The target was a DUF2642 domain-containing protein from Bacillota.

Target sequence: MMRNGMYSQGTQSGPMNVVVVEPYVYAALHNLIGKRVVLDTTRGSVSGIVMDAKPDHVVIKEHDSAFFVRIREIVWIMPEN

Starting minibinder, 72 residues: QDRFFLNRLRHIEDPAERARAAMAFLEEEAERARRTGFPPAERFFRRILERLEPGMTLEEVAEIYLEVMRSQ

Co-folded model of the target and the binder:
Amino acid sequence: MMRNGMYSQGTQSGPMNVVVVEPYVYAALHNLIGKRVVLDTTRGSVSGIVMDAKPDHVVIKEHDSAFFVRIREIVWIMPEN
Amino acid sequence: QDRFFLNRLRHIEDPAERARAAMAFLEEEAERARRTGFPPAERFFRRILERLEPGMTLEEVAEIYLEVMRSQ
């Protein structure tokens, strides 16, 4: 006897009360490419122009220096100018 | 581990408490900017605070944060 115990979804779902906002940080930085920002990070503040934004890090240029900042270390972002 | 201030508030179950914590954090950052003589940061945080209301979800707070960022 064939049952309708079909595979409808192989993935389980559980209760999630937590909002993941990591995509917000990446999306915000991507929209700021070419603009000057101040980032507060766990290792200190970084200021400069957003040169590139990837899901795991952002590249900030200040004068002749490039800073690679891990997105997971960013506490807040502020546009400047 | 994710250090973004809104992500750190996710563990708070009560939405109103989350919104109050986000507001308190931004108030502290605005005051720090004032004390250290950093007017652009103070203005930025206060613009966000002006739009926040108790009882907002973290998603609503994040949307306002992003809107203020885009309007700078």

The site combined a largely hydrophobic target strand, V75 to P79, with a helical face bearing Y24, V25, A28 and L32. Binder residues R3 to F5 made backbone hydrogen bonds to target R72, I74 and V75, while the binder's helices covered the nonpolar side chains. All structures and outcomes here were computed, and none was measured experimentally.

## Trial 1

D2S, L6P and N7D together seemed to diminish predicted affinity sharply. Binder D2 and N7 had only grazed target R72 and E22, respectively, and L6 had no steady contact, yet the variant could not be placed reliably. Proline may have distorted the first helix beside the backbone pairing, but its effect was not isolated. The starting sequence remained the working design.

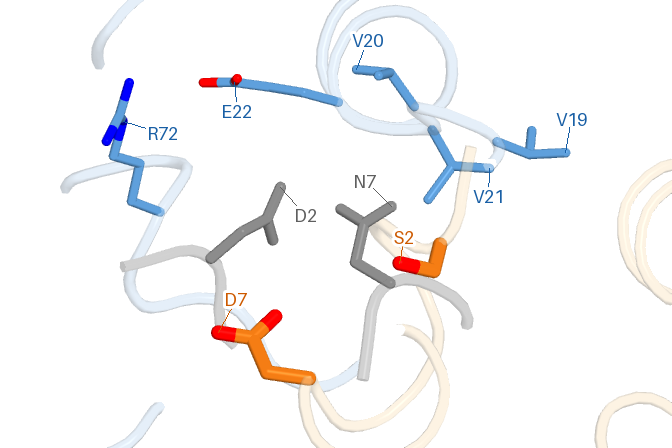
N7D and D2S overlaid on the earlier pose near target V19 to E22 and R72, with old side chains gray, new ones orange and target residues blue. In every panel, a dashed line is a polar contact in that particular model; some don't hold up in repeat predictions, and the text doesn't count them.

## Trial 2

Bearing Q1V, F5L and F38I, the binder was predicted to bind much less strongly, and the set was dropped. Binder F5 had rested on target W76 and binder F38 on target V38 and M78, whereas Q1 hardly reached the target. No dependable pose emerged, perhaps because the smaller aliphatic side chains could not replace two broad rings.

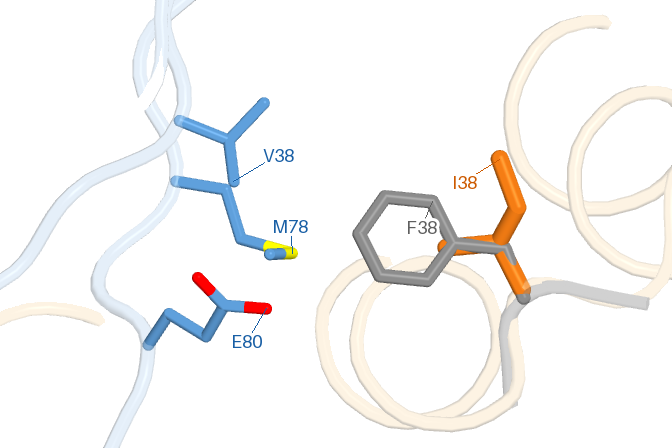
F38I overlaid on the earlier pose, beside target V38, M78 and E80.

## Trial 3

With D2S, E29N and F45L, the modelled grip was about as tight as before. Binder N29 avoided the like-charge pairing of E29 with target D40 and kept the hydrogen bond to target W76, but stopped packing against that ring. Binder L45 still met W76, and S2 settled against target E22. Gains and losses may have cancelled, and the working design was unchanged.

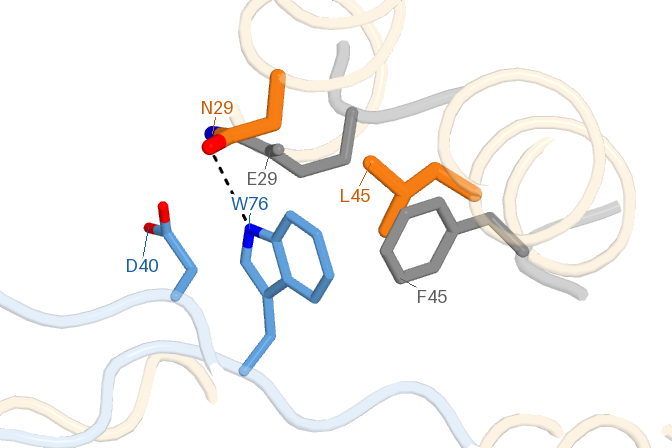
E29N and F45L beside target D40 and W76.

## Trial 4

Once F25Y and F45L were made, the computed interaction was badly undermined, and the pair was not kept. Both phenylalanines had touched target W76, with binder F25 also covering target V75, and the variant had no convincing pose. Since F45L had been tolerated in trial 3, suspicion fell on the tyrosine hydroxyl, which is costly to bury without a partner.

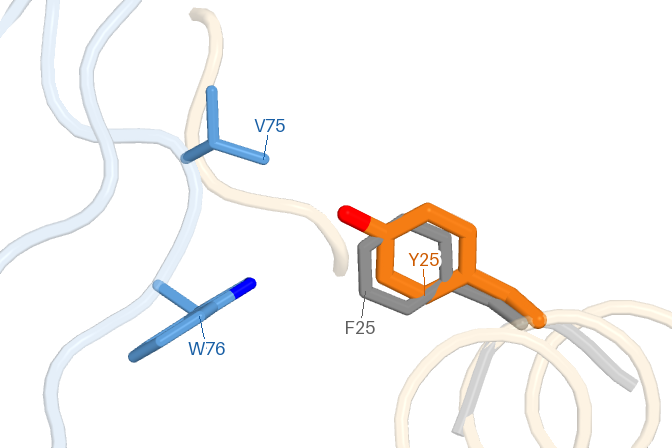
F25Y overlaid on the earlier pose, against target V75 and W76.

## Trial 5

Under F44W and Y65F, predicted affinity fell steeply, and both were discarded. Binder F44 had lain against target M78 and P79, and binder Y65 had hydrogen-bonded to the backbone of target I77. Tryptophan may have crowded the first site, while phenylalanine lacked the hydroxyl for the second. Either could explain why no reliable pose remained.

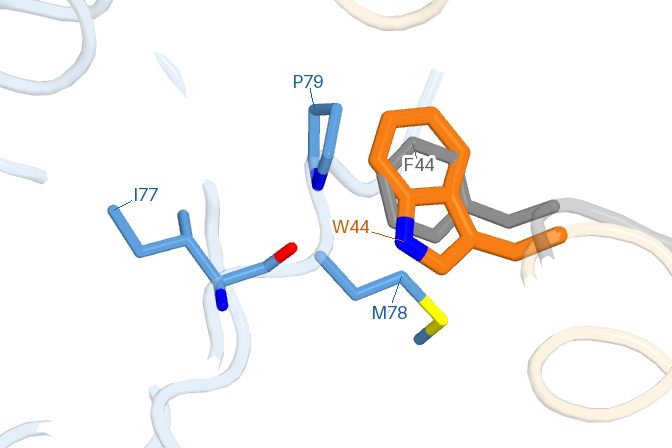
F44W beside target I77, M78 and P79.

## Trial 6

Carrying E29A, F44M and E63M, the binder was expected to attach far less firmly, so the working design stood. Its placement became uncertain. Alanine could not supply E29's hydrogen bond to target W76, and a flexible methionine replaced the ring against target M78 and P79. Binder E63 had no steady contact, making it a less likely cause.

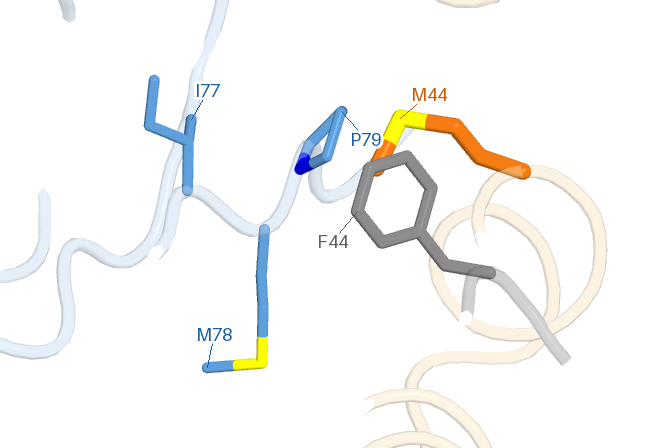
F44M beside target I77, M78 and P79.

## Trial 7

N7D with F45L appeared to enhance predicted affinity greatly, and this variant became the working design. Where binder N7 had only brushed target E22, D7 packed against target P23 and Y24 and hydrogen-bonded to the backbone of Y24 and V25. Those two residues begin a helix, where free backbone NH groups suit a negative carboxylate.

Binder L45 stayed on target W76, binder F4 and F44 gained target I77, and binder L58 reached target Y24. F45L had brought no net gain in trial 3, so helix capping by D7 was the likelier explanation, though it was not tested alone. In trial 1, L6P may have masked that benefit.

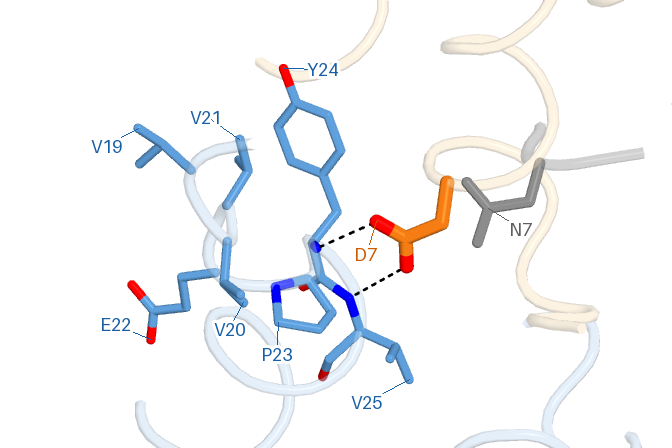
N7D beside target residues V19 to V25.

## Trial 8

With R3W, D7I and M69I, the binder bound much less strongly in the prediction, and the set was rejected. Isoleucine could not reproduce the side-chain hydrogen bonds of binder D7. Binder R3 had also contacted target T42, R72 and E73, and binder M69 target L32 and P79. Without a trustworthy pose, the three effects could not be separated.

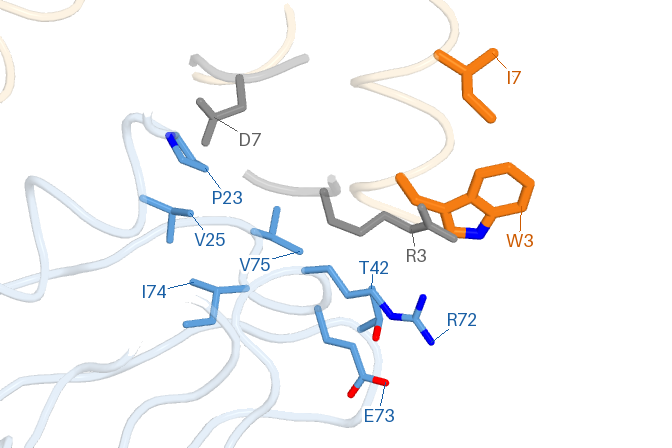
R3W and D7I overlaid on the earlier pose, near target P23, V25, T42 and R72 to V75.

## Trial 9

The modelled grip of the A33F and M69L variant was far looser than before, and neither mutation was retained. No clear pose was found. Binder A33 had made no steady contact, so a bulky ring there may have disturbed the binder itself. Alternatively, leucine may have fitted target L32 and P79 less well than methionine.

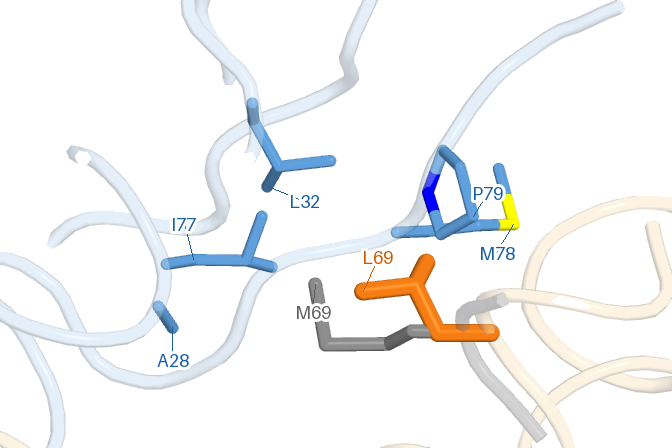
M69L overlaid on the earlier pose, among target A28, L32 and I77 to P79.

## Trial 10

After D7W and Q72V, the predicted interaction was severely weakened, and the working design was left alone. The variant lacked a reliable pose. Tryptophan offered bulk but no acceptor for the backbone of target Y24 and V25, which probably mattered more than altering the binder's terminal Q72, previously against target P79.

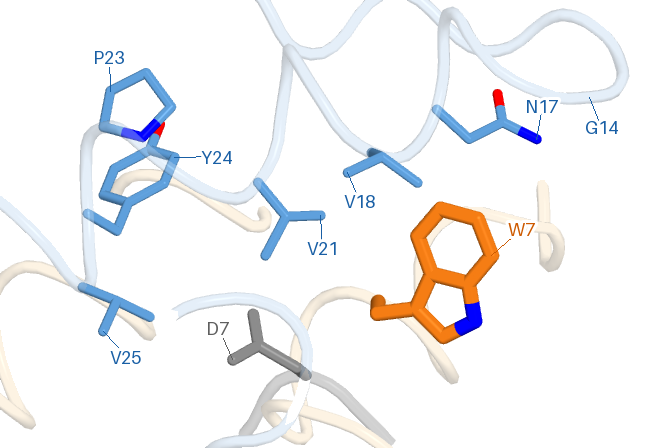
D7W near target V21, P23, Y24 and V25.

## Trial 11

Under P40K and M69L, computed affinity dropped sharply, and the pair was set aside. Binder P40 had only skimmed target M78, while binder M69 had covered target L32 and P79. This second loss of a credible pose with M69L hinted at a shape mismatch, although replacing proline might also have altered the binder's third helix.

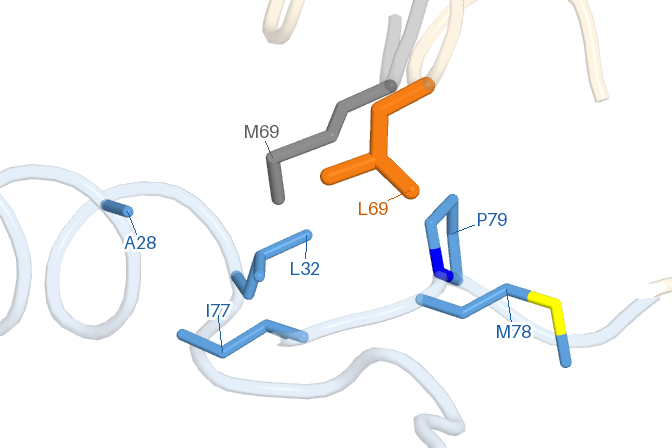
M69L superimposed on the earlier pose, near target A28, L32 and P79.

## Trial 12

Carrying R3H and R10E, the binder was predicted to attach less firmly, and the variant was not adopted. Binder H3 kept target T42 and the backbone pairing with target R72, adding another hydrogen bond to that backbone but losing target E73. Binder E10 retained target Y24 but lost the contact R10 had made with target V21. New contacts from binder L66 and M69 to target A28 evidently did not compensate.

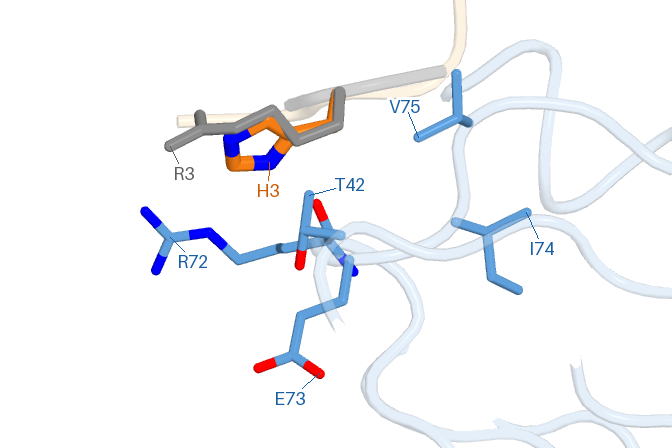
R3H near target T42 and R72 to V75, with the old binder overlaid on the new pose.

## Trial 13

R3Y with D7N seemed to reduce predicted affinity greatly, and both were dropped. The variant could not be positioned with confidence. Tyrosine replaced the arginine lying along target T42, R72 and E73. Asparagine kept the size of binder D7 but not its charge, plausibly making a poorer cap for the target helix.

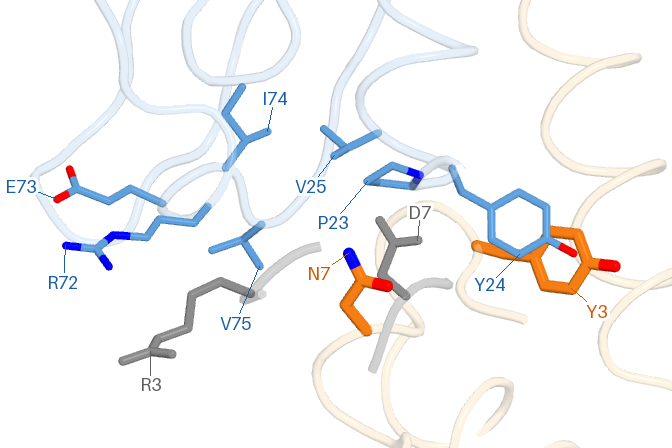
R3Y and D7N overlaid on the earlier pose, near target P23 to V25 and R72 to V75.

## Trial 14

Bearing F4L and F38I, the binder was modelled as binding far less strongly, so the working design held. Binder F4 had bridged target Y24 and V25 and the stretch from I74 to I77, while binder F38 covered target V38 and M78. Smaller side chains probably left gaps, and no dependable pose survived. As in trial 2, the share due to F38I was unknown.

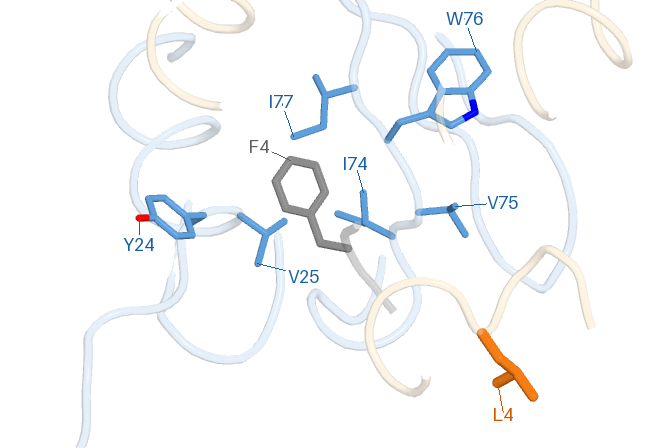
F4L overlaid on the earlier pose, among target Y24, V25 and I74 to I77.

## Trial 15

With R3Y, D7N and P40K, the predicted grip was much looser, and the set was discarded. Binder Y3 preserved the backbone pairing with target R72, and K40 packed against target M78. Binder N7, however, lost both hydrogen bonds to the target helix, and binder F4 lost target I77. This supported a role for the carboxylate in seating the binder.

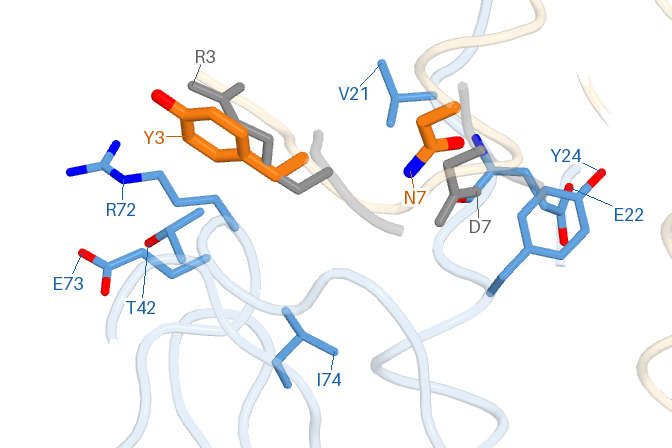
R3Y and D7N near target V21, E22, Y24, T42 and R72 to I74.

## Trial 16

Once R3Y, D7N and E29N were introduced, the computed interaction was greatly weakened, and none was kept. Binder Y3 held target T42 and the R72 backbone, but binder N7 again only grazed the start of the target helix. Target W76 also lost its hydrogen bond with binder position 29 and its packing with binder F25. E29N had been tolerated in trial 3, pointing toward the recurring R3Y and D7N pair.

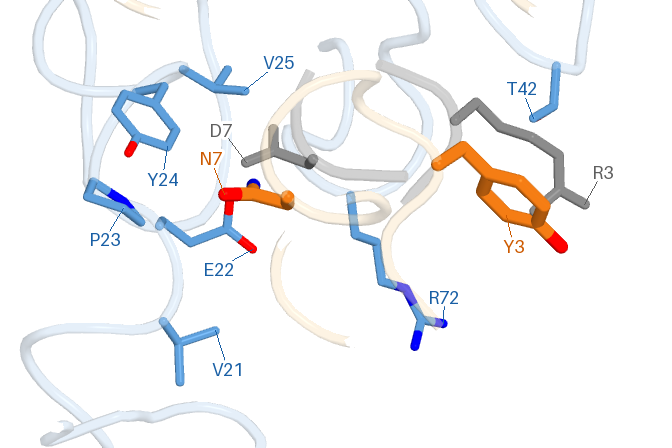
R3Y and D7N near target V21 to V25, T42 and R72.

## Trial 17

Under R3H, T57S and M69I, predicted affinity went up, and all three entered the working design. Binder H3 again traded packing against target R72 and E73 for an extra hydrogen bond to the R72 backbone. Binder I69 kept target L32 and P79 and added A28, suggesting that its branched shape suited this patch. Binder Y65 and L66 also reached target A28, and binder R70 met target N31. Binder position 57 made no steady contact before or after.

No single mutation could be credited, but the result suggested that R10E had been the liability in trial 12, and R3W or D7I in trial 8.

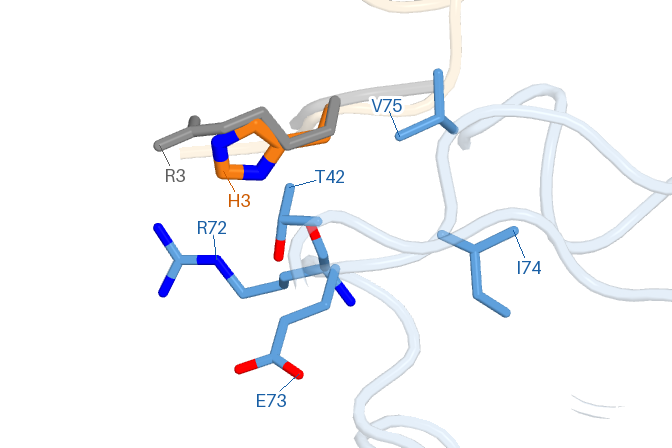
R3H beside target T42 and R72 to V75.

## Trial 18

Carrying F4V and L58S, the binder was expected to attach much less firmly, and the pair was rejected. Both original side chains had touched target Y24, with binder F4 also reaching target V25 and I74 to I77. Short valine and polar serine probably left this surface poorly covered, and no reliable pose was obtained.

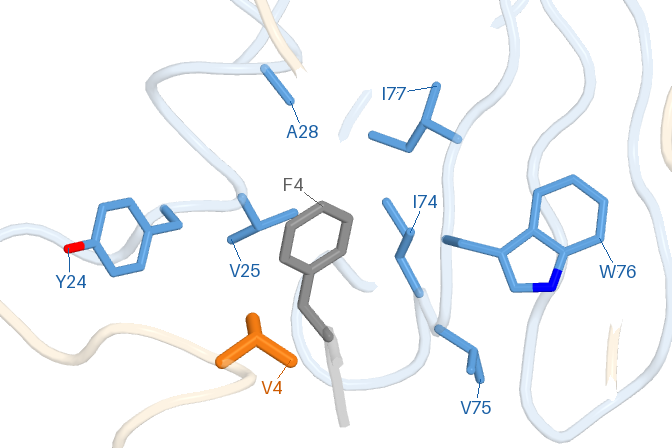
F4V overlaid on the earlier pose, among target Y24, V25, A28 and I74 to I77.

## Final design and target preferences

The best design came from trial 17. It carried R3H, N7D, F45L, T57S and M69I, had a confidently modelled interface, and was predicted to bind far better than the start.

Final sequence: QDHFFLDRLRHIEDPAERARAAMAFLEEEAERARRTGFPPAERFLRRILERLEPGMSLEEVAEIYLEVIRSQ

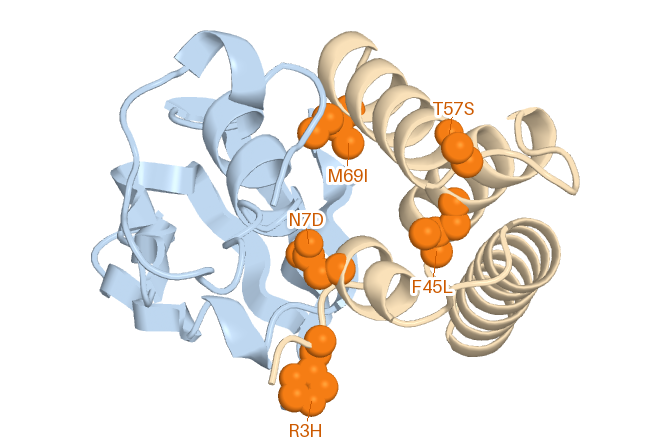
The final complex, with the target pale blue, the binder pale orange and side chains that differ from the start as orange spheres.

The predictions favored a binder whose residues 3 to 5 paired with the target backbone from R72 to V75, followed by an aspartate at position 7 to cap the target helix at Y24 and V25. The preferred hydrophobic surface kept binder F4 between the target's helix and strand, F5 and F25 on target W76, and F38 and F44 around target M78. Binder Y65 supplied a hydrogen bond to target I77. Histidine served at binder position 3, leucine sufficed at 45, and isoleucine at 69 fitted target A28, L32 and P79.

The predictions disfavored every variant that replaced binder D7, even with asparagine, or altered the aromatics at 4, 5, 25, 38, 44 or 65. Variants with proline at 6, glutamate at 10 or leucine at 69 also fared worse. Because mutations always came in groups, each of these single-position preferences remained an inference.